Reshaping a minibinder for the tryptophan synthase alpha chain

The target is the tryptophan synthase alpha chain from Bacillota: MSHINEAFKNGKALIAFLTTGTPSIEDTVRYVLDMEKAGATLIELGVPFSDPIADGPVIMEADVKALKNGIHLPQVMETVKEIRKHTAIPIVLLTYYNPVFRYPADRFFQEAKEIGIDGVIIPDLPGEEQQEIRPLADENGVDIIQMVAPTSEDRIRSNVKNATGFVYVVSSMGVTGMRGSIQTDLEDIIRVIKETTDTPVAIGFGIHTPKQAKEMAALADGVITGSGVVDIINKEGNKADQDLMDYIGGLKKAIG

The starting design is a minibinder of 63 residues: GKEYILKVLDGFGFKDANSFFIFFFHLIHVYGASEEIIEDFNKLHEEWMKNDLSLEEVRKYLQ

Folding the sequences together gives this model.
């Protein structure tokens, strides 16, 4: 049974993303524990993206470093097993579909249950395409997290009507602008989601400051910080503990 | 920027335009992107919202 609901029970959820194995598996385990102590309520572990065409600024230093260290989905599974020696914090994996398919998928979901992975986010496999793996996830108590971006209301409703775990709303500040228009778009998206499902909603859009986190938390059931954590680790390597705790602690204090 | 966006589109087996847009928003959210890439992506996204572009039409826009 997934424990994702625990992340939302005691106020606003704070979901922290990091790429697995940067600088090392041991550092990843330690940083997860640091961020939990500082106020993260759910951890999103990234499976390094091995894209042969991804040589631009979007595929960043963290994935390159992790891949050079030999980190692929099996090593991420091992990392979760190590984390589970220390904490029951809800964990979701951010993974692309091909690694799951090649694991293969039935073995992946069975092992996810055994080691205590609560959910998966598969950005390249949206809800209407998930029919082949949904039975495997359900049999093993693993939530498939539905992602929502700005799109038509009908697509939003279709994407989330069977959602479990939480609904992951993605946006960027550059996509909709800085002021009333970005807030209005997010409010409309969240309204449609809440009309369709009781599943909690978390917003991720490059949250870096306590003010941004507070504003987004007011609209949803939680917030997701991704690139902020990755940036600190990229700059500080194996010395990021205190800055990660300060960063997460500041966000936690701001969202209440 | 359009060249990078096209590389991402071609590098994955997206079944429809909606899945591509969710994926690219996710990349921006998690990893960040240059202002140039974000601006080009925003223009493409607005065009898709207006005209309900197919994957093929999205590809043509980026070329």
């Amino acid at each position: 049974m997934s424990h994702i609901n625990e992340a939302f029970k005691n106020g606003k959820a704070l979901i922290a993303f990091l790429t697995t194995g940067t600088p090392s598996i041991e550092d990843t385990v330690r940083y997860v524990l640091d961020m939990e102590k500082a106020g993260a309520t759910l951890i999103e572990l990234g499976v390094p993206f091995s894209d042969p065409i991804a040589d631009g600024p979007v595929i960043m230093e963290a994935d390159v470093k992790a891949l050079k260290n030999g980190i692929h989905l099996p090593q991420v599974m091992e990392t979760v097993k190590e984390i589970r020696k220390h904490t029951a914090i809800p964990i979701v994996l951010l993974t692309y579909y091909n690694p799951v398919f090649r694991y293969p998928a039935d073995r992946f979901f069975q092992e996810a249950k055994e080691i205590g992975i609560d959910g998966v986010i598969i950005p390249d496999l949206p809800g209407e395409e998930q029919q082949e793996i949904r039975p495997l996830a359900d049999e093993n108590g693993v939530d498939i997290i539905q992602m929502v971006a700005p799109t038509s209301e009908d697509r939003i409703r279709s994407n989330v009507k069977n959602a479990t775990g939480f609904v992951y709303v993605v946006s960027s500040m550059g996509v909709t602008g800085m002021r009333g228009s970005i807030q209005t778009d997010l409010e409309d998206i969240i309204r449609v989601i809440k009309e369709t499902t009781d599943t909690p909603v978390a917003i991720g859009f490059g949250i870096h400051t306590p003010k941004q986190a507070k504003e987004m938390a007011a609209l949803a059931d939680g917030v997701i910080t991704g690139s902020g954590v990755v940036d600190i680790i990229n700059k500080e390597g194996n010395k990021a503990d205190q800055d990660l705790m300060d960063y997460i602690g500041g966000l936690k204090k701001a969202i209440g | 920027g359009k060249e990078y966006i096209l590389k991402v589109l071609d590098g994955f087996g997206f079944k429809d335009a909606n899945s591509f847009f969710i994926f690219f928003f996710h990349l921006i959210h998690v990893y960040g992107a240059s202002e140039e890439i974000i601006e080009d992506f925003n223009k493409l996204h607005e065009e898709w919202m207006k005209n309900d572009l197919s994957l093929e039409e999205v590809r043509k826009y980026l070329q």

The binder's second helix lies against the target's strands, among Phe17, Leu94, Tyr96, Met147 and Tyr168. Its first helix meets the target around Ile53, while its third runs past the target's Pro150, Thr151 and Arg155. The structures and affinity outcomes here are all predictions, with no measurements behind them. Each mutant is compared with the reference, the best design so far, which at first is the starting design.

What happens with F14A and I38V together? The mutant ranks about level with the reference. The binder's loop residue 14 makes no lasting contact as either phenylalanine or alanine. In the third helix, Ile38 only grazes the target's Ser172, and valine grazes Met173 instead. Both swaps trim side chains that seem to contribute little to the interface, and neither is kept.

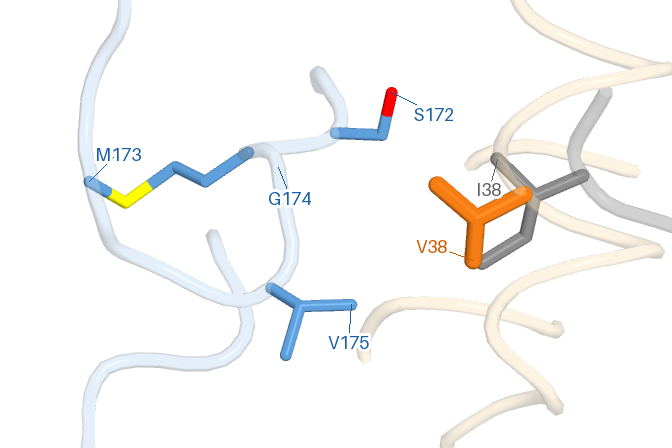
The I38V swap near the target's Ser172 and Met173, with the old side chain in gray, the new one in orange and target residues in blue. Each close-up shows one of several predicted models, with close polar atoms joined by dashes; the text counts only contacts that most of the models share.

How does H29D fare in the second helix? Predicted affinity hardly moves. The binder's His29 hydrogen bonds to the target's Tyr168 and the backbone of Phe205 and Gly206, and rests against Tyr168, Gly204 and Ile224. Aspartate preserves those hydrogen bonds but packs only against Gly204, suggesting that the ring is dispensable.

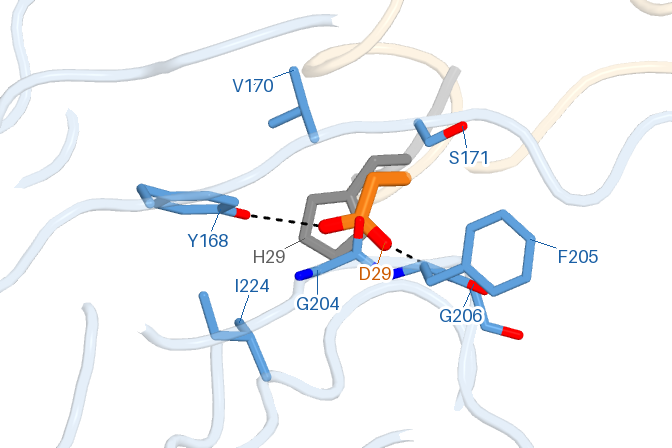
H29D among the target's Tyr168, Gly204, Phe205, Gly206 and Ile224.

What about the loop swaps K15M and D52P? Together they leave the ranking much as it was. Methionine keeps the binder's Lys15 contact with the target's Glu129 and also reaches Pro126. Proline gives up the salt bridge from the binder's Asp52 to the target's Arg155. Either both changes matter little or they offset each other.

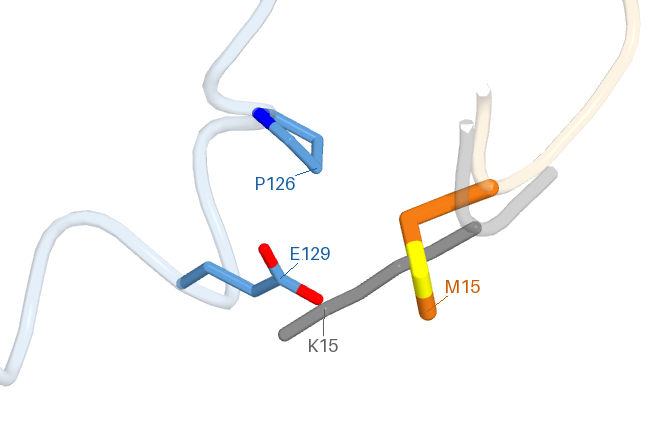
K15M beside the target's Pro126 and Glu129.

Do N18E and N42L alter the picture? No real change in affinity is expected. In the binder's second helix, glutamate lies against the target's Arg155 as Asn18 does, and adds a hydrogen bond to Asn159. In the third helix, Asn42 bonds to the backbone of the target's Gly174 and touches Val175, whereas leucine, whose side chain cannot hydrogen bond, settles against Ser172. Polar contact is gained in one place and lost in another.

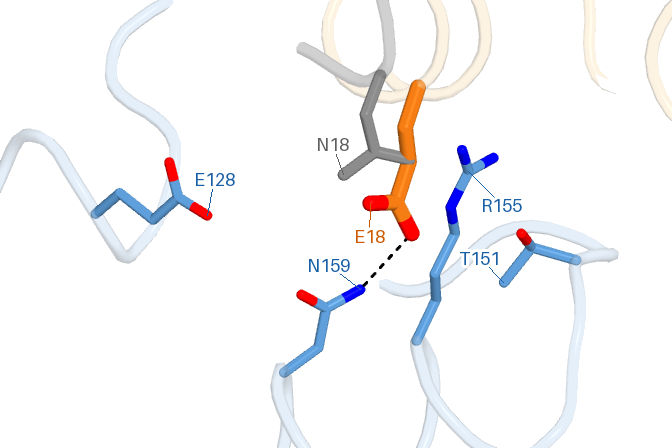
N18E with the target's Thr151, Arg155 and Asn159.

Where does I38T land? It ranks alongside the reference. Threonine, like the binder's original isoleucine, merely brushes the target's Ser172. As with valine earlier, this position looks too peripheral for its chemistry to count.

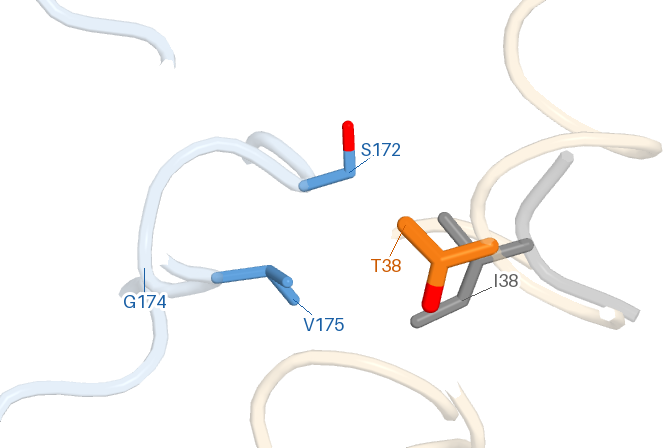
I38T near the target's Ser172, Gly174 and Val175.

What comes of pairing D16E with V30A? The result is essentially a tie. Lengthening the binder's loop residue Asp16 to glutamate leaves a negative charge near the target's Glu128. In the second helix, alanine still touches the target's Phe17, although Val30's backbone hydrogen bond to Ser227 disappears. A smaller side chain appears to be tolerated here.

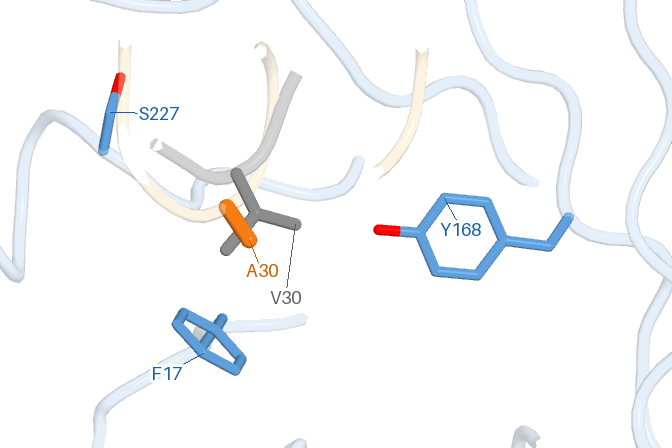
V30A with the target's Phe17, Tyr168 and Ser227.

How does the first helix respond to K7E? Expected affinity stays about the same. Reversing the charge of the binder's Lys7 removes its salt bridge to the target's Asp55, but glutamate still leans on Ile53. The salt bridge seems to be worth little, as is common where water competes for the charges.

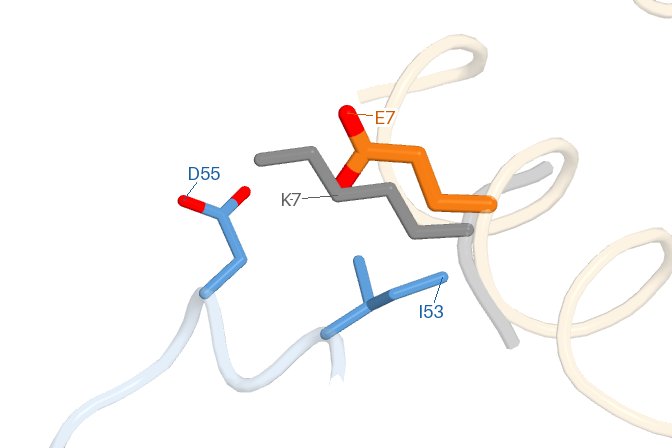
K7E beside the target's Ile53 and Asp55.

And H29F combined with I37V? This mutant ranks neither higher nor lower. Phenylalanine loses the hydrogen bonds of the binder's His29 and instead spreads across the target's Tyr168, Gly204 to Gly206 and Ile224 to Gly226. Broader packing may make up for the missing bonds. In the third helix, valine retains Ile37's contact with the target's Pro57.

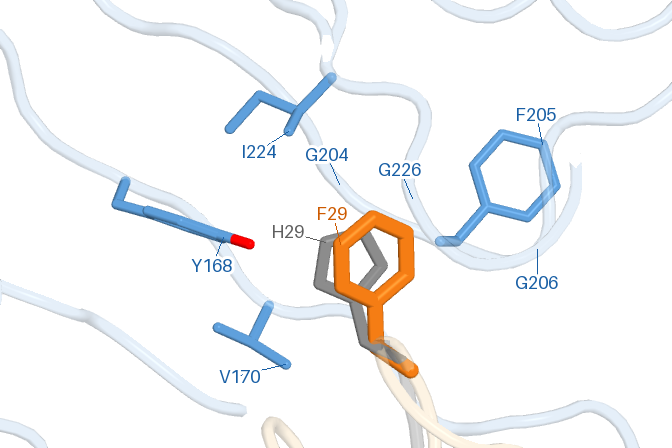
H29F among the target's Tyr168, Gly204 to Gly206, Ile224 and Gly226.

What does N18H do alone? It makes no appreciable difference to the ranking. The binder's Asn18 rests on the target's Arg155, and the larger histidine reaches Thr151 as well. There is apparently room for a polar ring, though no reward for it.

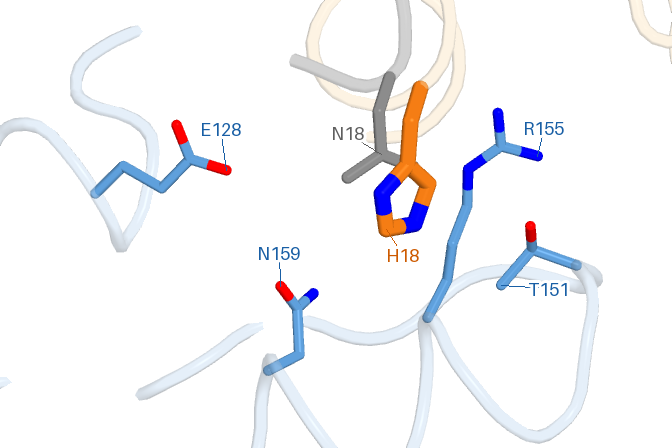
N18H near the target's Thr151, Arg155 and Asn159.

What is the effect of Y4F with F12E? Predicted affinity holds steady. Without its hydroxyl, the binder's first-helix residue 4 stays on the target's Gly56 and also touches Pro57. The binder's loop residue Phe12 covers the target's Phe49 and Asp51, while glutamate keeps the Phe49 contact but brings negative charge close to Asp51 and Asp124. That might be expected to repel, and the contacts do not explain why no cost shows.

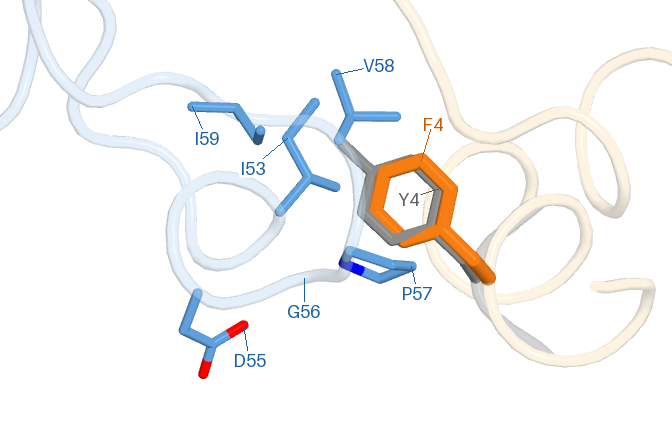
Y4F by the target's Ile53, Gly56 and Pro57.

Does K15R shift the ranking? Not noticeably. Arginine lies against the target's Glu129, as the binder's Lys15 does, and forms a salt bridge with it. Elsewhere, the bridge from the binder's Lys7 to the target's Asp55 drops out. With methionine also tolerated, position 15 seems to have no strong need for charge.

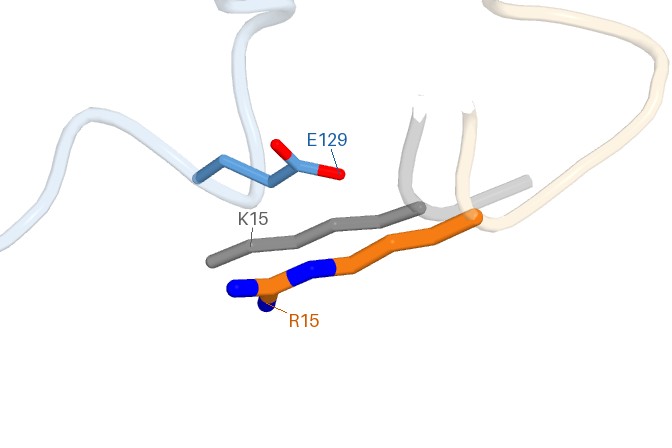
K15R next to the target's Glu129.

How does Y31K compare? It is expected to bind about as well as the reference. The binder's Tyr31, in the second helix, packs against the target's Met60 and Asp63 and hydrogen bonds to the latter. Lysine lets go of Met60 but forms a salt bridge with Asp63, plausibly an even trade. None of the swaps so far is carried forward.

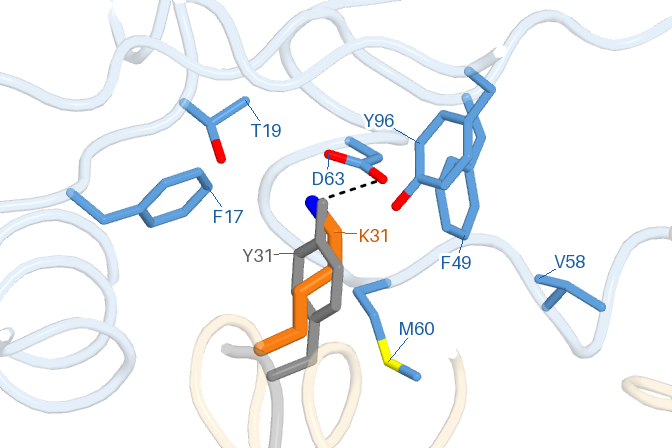
Y31K with the target's Phe17, Met60 and Asp63.

What follows from D16L and H45N? The pair is expected to reduce affinity, so both are dropped. Leucine removes the like-charge pairing of the binder's Asp16 with the target's Glu128, but lays a greasy side chain against Glu128 and Glu129. In the third helix, the binder's His45 packs on the target's Pro150 and hydrogen bonds to its backbone, whereas the shorter asparagine scarcely reaches it. Losing that grip is a plausible cause, though the two swaps cannot be separated.

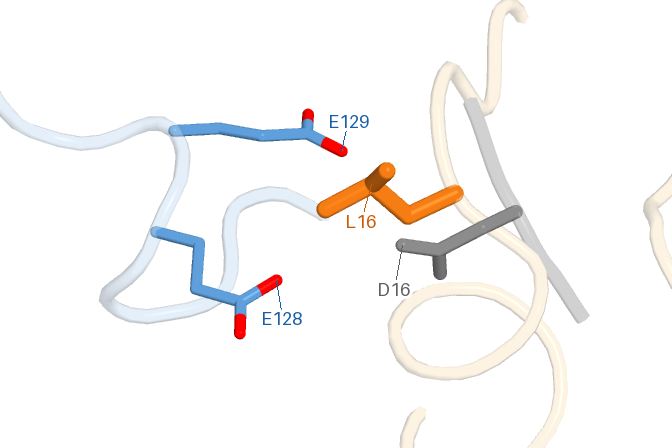
D16L beside the target's Glu128 and Glu129.

What does W48Y do in the third helix? The mutant ranks higher and becomes the reference. The binder's Trp48 lies against the target's Thr151 and Arg155. Tyrosine gives up Arg155 but keeps an aromatic ring on Thr151 and adds a hydrogen bond to it. The binder's Asn18 also meets the target's Thr151, and its Met49 meets Pro150, although both contacts have appeared in level-ranking mutants. The benefit therefore more likely comes from a smaller ring whose hydroxyl suits the threonine.

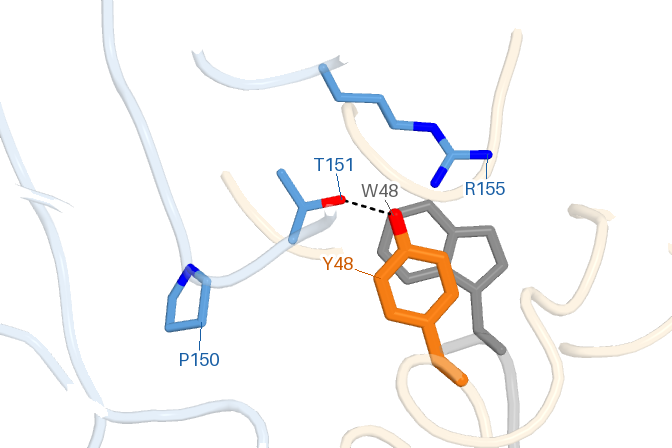
W48Y with the target's Pro150, Thr151 and Arg155.

How do N18F and L27W fare on this background? They rank worse, and the reference keeps only W48Y. Both add bulk to the binder's second helix. Phenylalanine extends Asn18's contacts with the target's Thr151 and Arg155 to Asn159, and tryptophan presses on the target's Phe49, which Leu27 hardly reaches. The added contacts do not account for the drop. A nonpolar ring may suit the polar patch less well than glutamate or histidine, or tryptophan may be too large, but neither swap is tested alone.

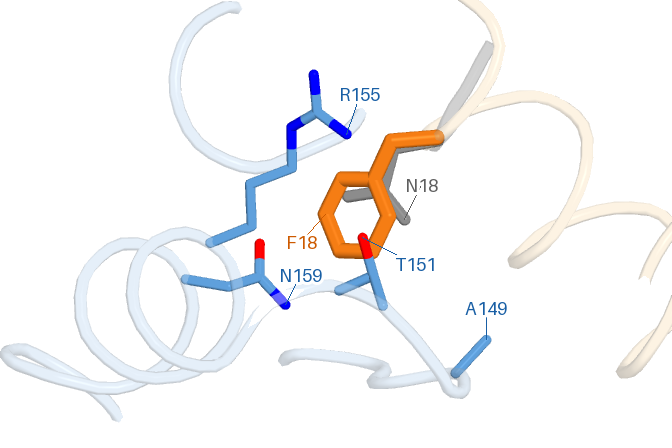
N18F among the target's Ala149, Thr151, Arg155 and Asn159.

What about S19D with V30T, both in the second helix? This pair is expected to enhance affinity, and it joins W48Y in the reference. Aspartate sits on the target's Pro126 just as the binder's Ser19 does. Threonine, similar in shape to Val30, keeps the contact with the target's Phe17 and the backbone bond to Ser227. The differences lie elsewhere: the binder's His26 now packs against and hydrogen bonds to the target's Tyr96, its Phe12 reaches the target's Asp124, and its Lys15 leaves the target's Glu129. The helix may be seated a little differently, but neither swap can claim the credit.

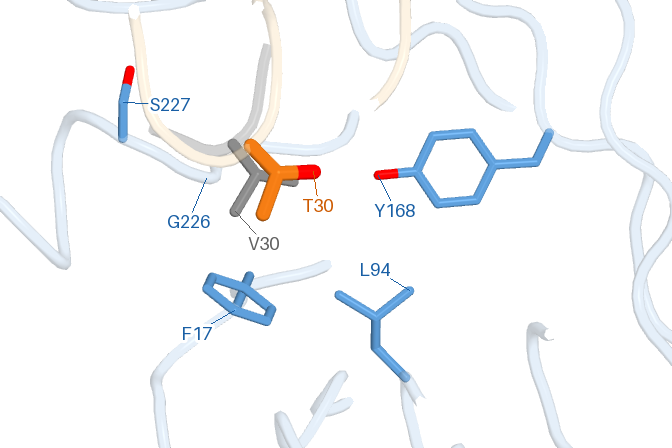
V30T with the target's Phe17, Leu94 and Ser227.

Where do D16T and H29N leave the design? The mutant ranks better, and both swaps enter the reference. The binder's Asp16 by now only skims the target's Arg155, and threonine makes no stable contact, though it removes a negative charge from near an acidic patch. Asparagine gives up His29's bond to the target's Tyr168 and its packing on Tyr168 and Ile224. It keeps Gly204, adds Val170 and hydrogen bonds to the backbone of Ser171. The binder's Lys15 also returns to the target's Glu129. Since aspartate and phenylalanine at 29 brought no gain, any benefit there may reflect the amide's particular fit, but the contribution of D16T is unresolved.

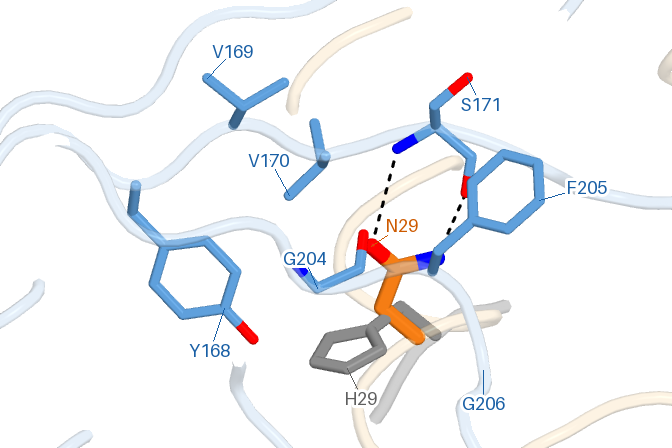
H29N among the target's Tyr168, Val170, Ser171 and Gly204.

The best design overall carries D16T, S19D, H29N, V30T and W48Y. It ranks far higher than the start, and its interface is predicted with confidence: GKEYILKVLDGFGFKTANDFFIFFFHLINTYGASEEIIEDFNKLHEEYMKNDLSLEEVRKYLQ

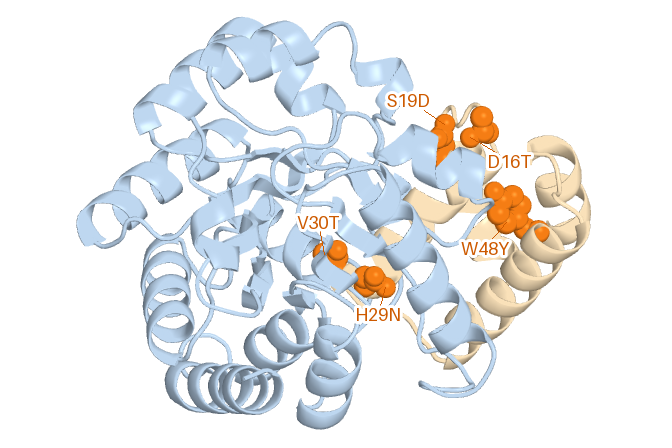
The whole final complex, with the target in pale blue, the binder in pale orange and the side chains that differ from the start as orange spheres.

For this target, the predictions favor a second helix that combines hydrophobic packing with well-placed polar groups. The binder's Ile22, Phe23, Phe25 and His26 cover the target's Leu94, Tyr96, Pro123, Met147, Ala149 and Val170, although their importance is inferred from contacts, since none was swapped. Further along, the favored design has a small amide at 29 for the target's Ser171 backbone and threonine at 30 against its Phe17. Position 31 accepts either tyrosine or lysine as a partner for the target's Asp63. Thr16 and Asp19 also belong to the favored set, each supported only as part of a pair.

On the third helix, the clearest preference is for tyrosine at binder position 48, bonding to the target's Thr151, with His45 best left in place against the target's Pro150. Binder positions 7, 15 and 38 are permissive, and salt bridges from 7 or 15 show little predicted value. The combinations to avoid are leucine at 16 with asparagine at 45, and bulky aromatic rings at both 18 and 27.